The target is a TetR family transcriptional regulator, one of a large group of bacterial DNA-binding proteins. The site is a mostly helical surface with a loop at its edge, mixing hydrophobic side chains with polar and charged ones.

The target's sequence: MVTASRPLRADAARNREKLLAAAAELFAERGLDVPLEHIARRASVSIGTLYKHFPTREDFLGAIFPERLAALDVIGDKAMADPDPWHAFACYLDDLYALQAEDLGLNDILARDLPNAPEVVSACHRGQGHIGILITRAIDAGVLRADCSITDMATLTRAMAQVIRDSPGEWRRFLSIYLEGLRA

Our starting design, a three-helix minibinder of 63 residues: SKNYAVSEEQYERYRKAFDKILEKSPRLREEEIYYSYLFEYYYKKSSELAELFLSILENIANN

Every structure and binding outcome here is predicted by computation, and none is measured at the bench.

The binder's second helix lays a row of tyrosines along the site, from Y34 near target H125 to Y42 near target D77. Its third helix covers target M80 and I133 with hydrophobic side chains. Each mutant is made from the best design so far, the template, and compared with it. Substitutions are always in the binder.

Would ordering S36D with L52F give us a better binder than we have now? S36 makes no lasting contact, while L52, on the third helix, rests against target M80 and A81. No, the prediction is a worse binder, so we keep the template. F52 reaches the same residues, but binder Y35 loses its hydrogen bond to target T136, and binder Y42 and I56 slip off target M80 and I133, respectively. The larger ring may crowd its neighbors, though aspartate could also weaken the second helix.

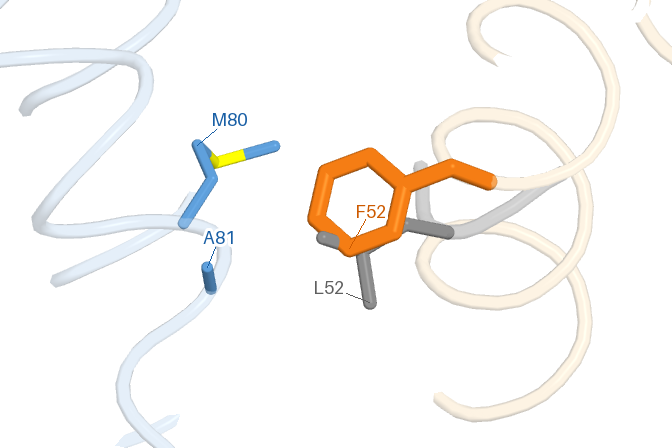
L52F beside target M80 and A81, with the old side chain gray, the new one orange and the target's residues blue. These views use one predicted model apiece and draw its polar contacts as dashes; a bond that most other predictions lack is treated as absent in the text.

Does Y37E with S47P make this a better binder? Y37, on the second helix, leans on target H125, and S47, on the third, stays clear of the target. Yes, in the model it does, and both substitutions enter the template. E37 now hydrogen-bonds to target H125, and binder Y42 gains packing against target H130. A carboxylate may suit the histidine better than a ring does, but the proline could also contribute.

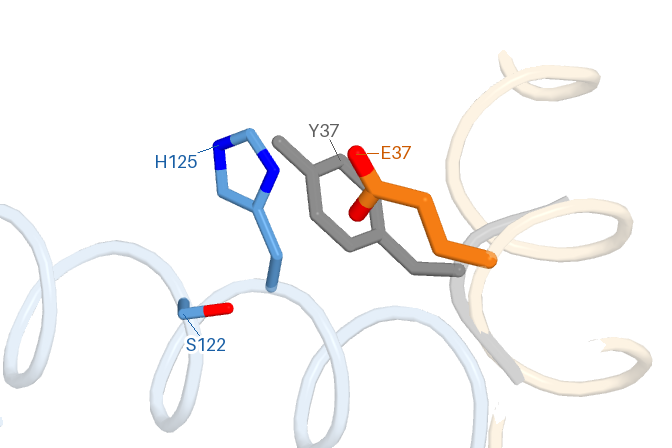
Y37E with target S122 and H125.

Judge the Y34Q, L52F mutant: does binding drop? In the template, Y34 lies against target H125 and Q128 and hydrogen-bonds to the latter, while L52 touches target A81. Yes, predicted binding drops steeply, and the template stays. Q34 preserves the tyrosine's contacts and F52 adds target M80, but hydrogen bonds from binder R27 to the target's A146 backbone and from binder Y35 to target T136 disappear. Glutamine may offer less support than a broad ring, although L52F is also suspect.

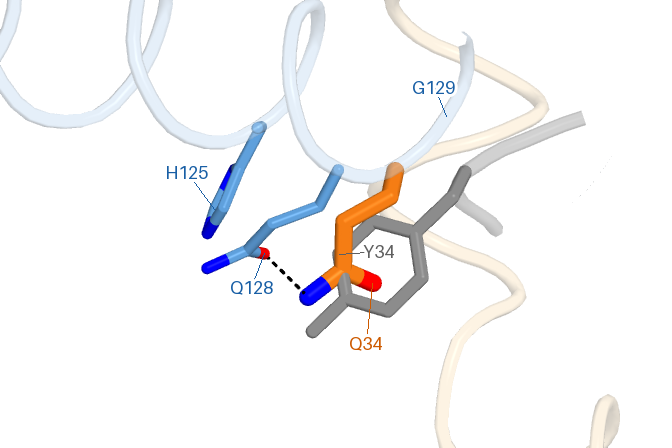
Y34Q with target H125, Q128 and G129.

Would E31L with Y34Q be a stronger or a weaker candidate? E31, on the second helix, sits against target I150, and Y34 against target H125 and Q128. Much weaker, the prediction suggests, so neither is kept. Both new side chains retain those partners, yet binder Y35 loses its hydrogen bonds to target T136 and the G132 backbone. Leucine beside isoleucine looks sensible, but these changes may unsettle the neighboring tyrosine.

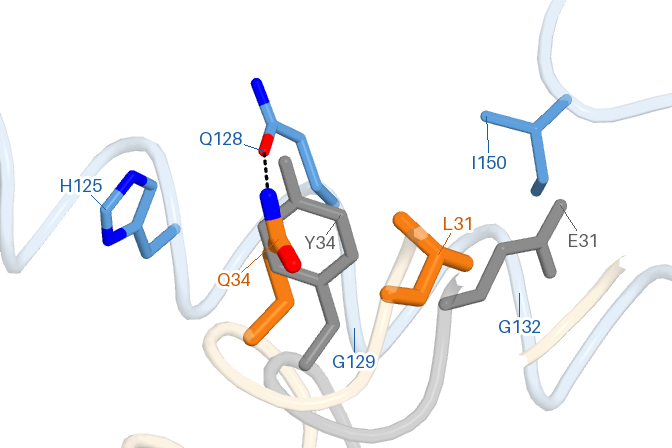
Y34Q and E31L with target H125, Q128, G129, G132 and I150.

Does Y34T with L52V undermine what the template does well? Y34 meets target H125 and Q128, and L52 meets target A81. Yes, it is predicted to undermine it badly, and we discard it. The model finds no reliable placement for this binder, leaving no contacts to read. Both replacements are smaller and branch near the backbone, which could cost packing and helix stability.

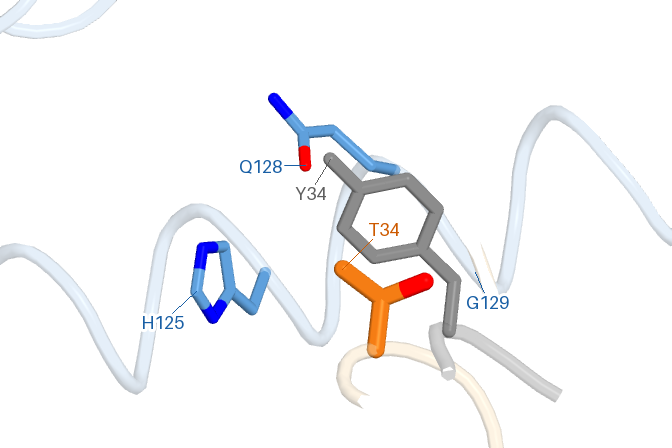
Y34T with target H125, Q128 and G129.

Is the E30K, Y34Q mutant a stronger binder? E30, on the second helix, has no regular partner, whereas Y34 engages target H125 and Q128. No, it is computed to be far weaker, and the template stands. Q34 again holds the local contacts, while binder F53 and I56 lose touch with target M80 and I133, respectively. Losing the ring may alter how the bundle sits, though the charge reversal could matter too.

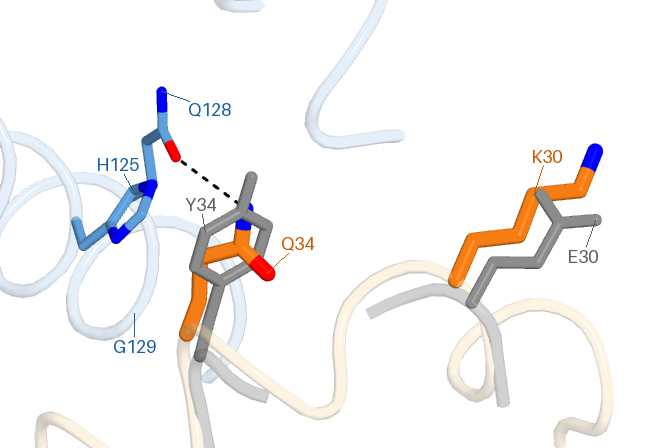
Y34Q and E30K with target H125, Q128 and G129.

Would ordering E31M with K45E get us a better binder? E31 touches target I150, and K45, late in the second helix, forms a salt bridge with target D77. No, we should expect a worse one, so we pass. M31 still meets target I150, but E45 has no stable contact. Placing a negative charge near the target's aspartate is a plausible cause, though the methionine's effect cannot be separated.

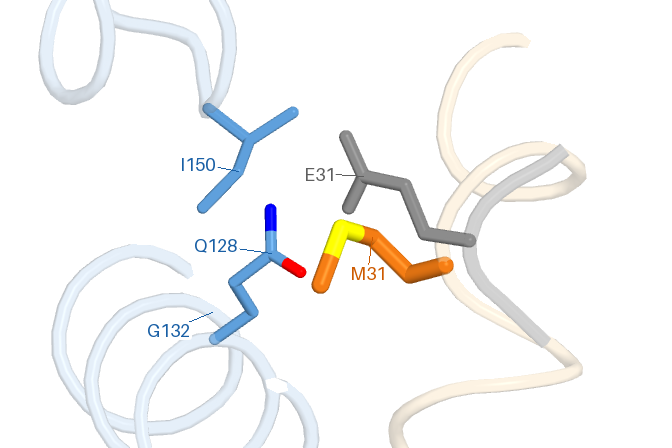
E31M with target Q128, G132 and I150.

Does Y34Q with A50T improve the binder? Y34 covers target H125 and Q128, while A50, on the third helix, has no settled contact. No, the modelled binder is much worse and is set aside. Q34 keeps its partners, but binder R27, Y42 and I56 let go of target A146, M80 and I133, respectively. Since Y34Q fares poorly with such different companions, the missing ring is the likeliest common cause.

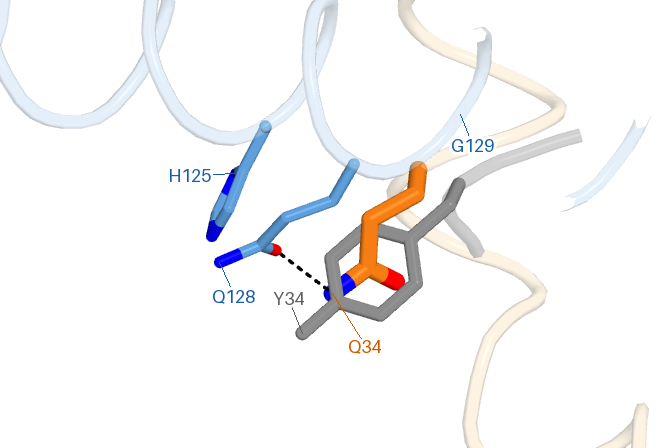
Y34Q beside target H125, Q128 and G129.

Consider E31K with Y35S: does binding fall? E31 rests on target I150, while Y35 lies against target I133 and hydrogen-bonds to target T136 and the G132 backbone. Yes, predicted binding falls sharply, and the template is unchanged. No dependable bound arrangement emerges. Serine has a hydroxyl but probably lacks the reach and surface to replace tyrosine, and the lysine may add to the damage.

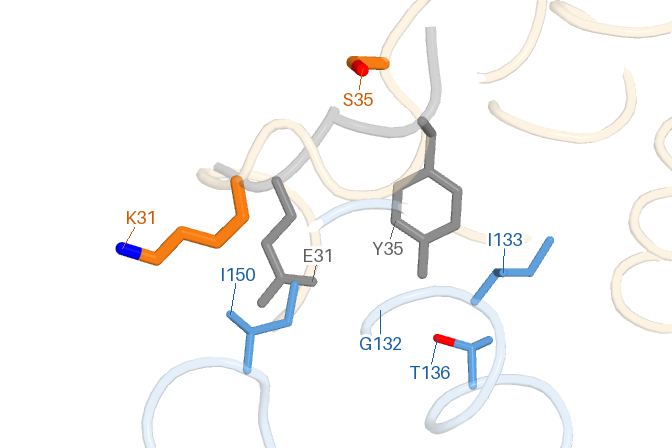
Y35S and E31K, laid onto the template's pose, with target G132, I133, T136 and I150.

Would Y35Q with Y41W make a stronger or a weaker candidate? Y35 engages target G132, I133 and T136, and Y41, farther along the second helix, leans on target R126. Far weaker, it seems from the model, so we leave it. The binder adopts a different pose, with Q35 against target I177 and W41 against target D166. Losing the ring at 35, enlarging the one at 41, or both may spoil the original fit.

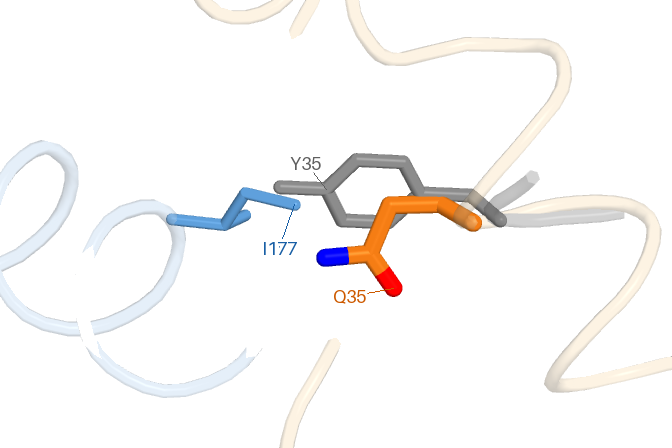
Y35Q near target I177, with the old binder laid onto the new pose.

Does Y41E with Y42S undercut the template's strengths? Y41 touches target R126, while Y42 nestles among target D77, M80 and H130, hydrogen-bonding to the aspartate and histidine. Yes, severely in the prediction, and neither carries forward. The binder cannot be placed with confidence. Glutamate might seem a natural partner for arginine, but removing adjacent rings probably strips away too much contact surface.

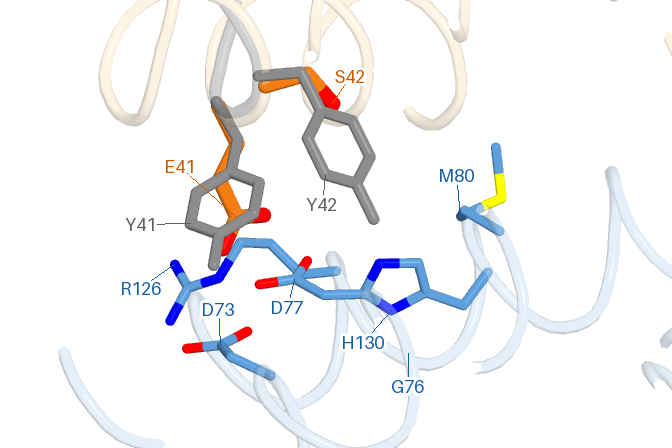
Y42S and Y41E, laid onto the template's pose, with target residues including D77, M80, R126 and H130.

Is the I21L, Y34P mutant a stronger binder? I21, on the first helix, only grazes target T136, and Y34 lies on target H125 and Q128. No, it is predicted to be much weaker, and we retain the template. No trustworthy pose is found. Proline removes the ring and probably distorts the second helix, making it a likelier cause than the conservative leucine.

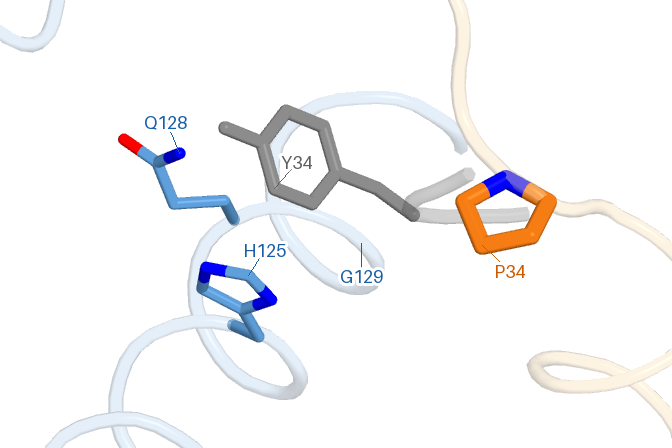
Y34P, laid onto the template's pose, with target H125, Q128 and G129.

Would ordering K45H with I60Y give us a better binder? K45 makes the salt bridge to target D77, and I60, on the third helix, touches target T136, R137 and D140. Yes, the prediction is a better binder, and it becomes the template. Y60 lies against target T136 and D140, while binder L49 and I56 gain packing with target D77 and R137, respectively. H45 has no lasting contact, and the salt bridge from binder K24 to target D140 also goes, along with some packing elsewhere. A better-seated third helix may outweigh these losses, but neither substitution can claim the credit alone.

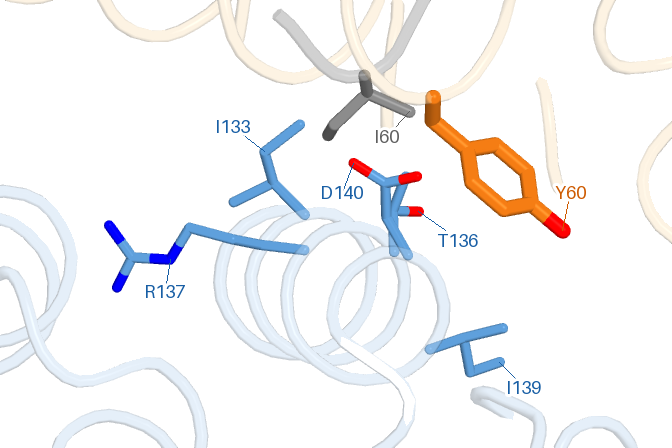
I60Y with target I133, T136, R137, I139 and D140.

Does I33E with Y60I make a better binder? I33, on the second helix, makes no persistent contact, while Y60 rests on target T136 and D140. No, the computed result is far worse, so the template holds. No convincing complex emerges. Earlier designs dock with isoleucine at 60, so the reversal alone is a doubtful explanation, and a charge at 33 may disturb the binder's own fold.

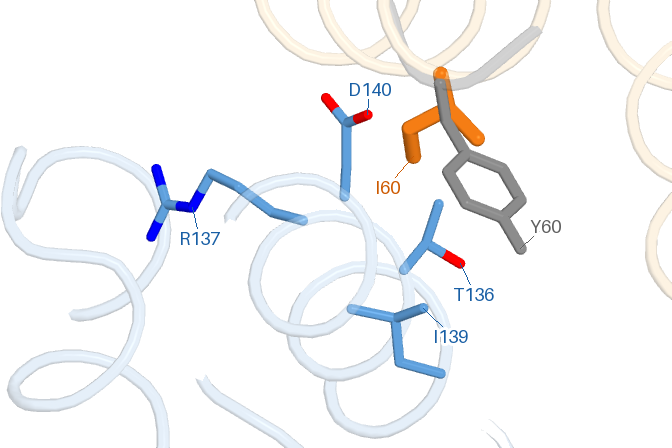
Y60I, laid onto the template's pose, with target T136, R137, I139 and D140.

Judge Y34Q with H45K: does binding drop? Y34 now touches target H125, Q128 and I150, and H45 has no steady partner. Yes, predicted binding drops a long way, and the mutant is not kept. Q34 holds only target Q128, by packing and a hydrogen bond, and K45 does not recover its salt bridge. Glutamine probably cannot span the patch that the ring covers.

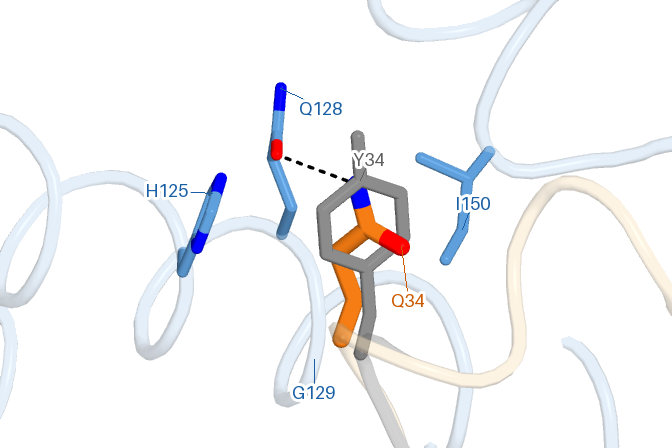
Y34Q with target H125, Q128, G129 and I150.

The best design overall carries Y37E, K45H, S47P and I60Y. It is predicted to bind far better than the start, with a confidently modelled interface.

Its sequence: SKNYAVSEEQYERYRKAFDKILEKSPRLREEEIYYSELFEYYYKHSPELAELFLSILENYANN

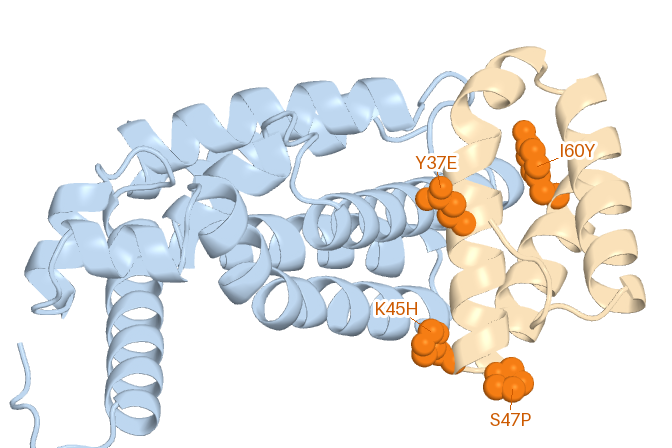
The final complex, with the target pale blue, the binder pale orange and side chains that differ from the start as orange spheres.

So what does this target want? The predictions favor tyrosines along the binder's second helix: Y34 over target H125, Q128 and I150, Y35 at target G132, I133 and T136, Y41 on target R126, and Y42 among target D77, M80 and H130. A ring with a hydroxyl seems to suit this mixed surface. The evidence is broadest at 34, though no substitution is tested alone.

In the favored model, hydrophobic binder L38 lies over target G129, and binder L52, F53, I56 and L57 cover the target's M80 and I133 patch. At the edges, binder R27 and E31 hydrogen-bond to the target's backbone, an acidic side chain at 37 meets target H125, and an aromatic one at 60 meets target T136 and D140. The starting salt bridges appear dispensable. The predictions argue against trading the interface tyrosines for smaller polar residues, putting proline within the second helix, or placing a negative charge at binder position 45, near target D77.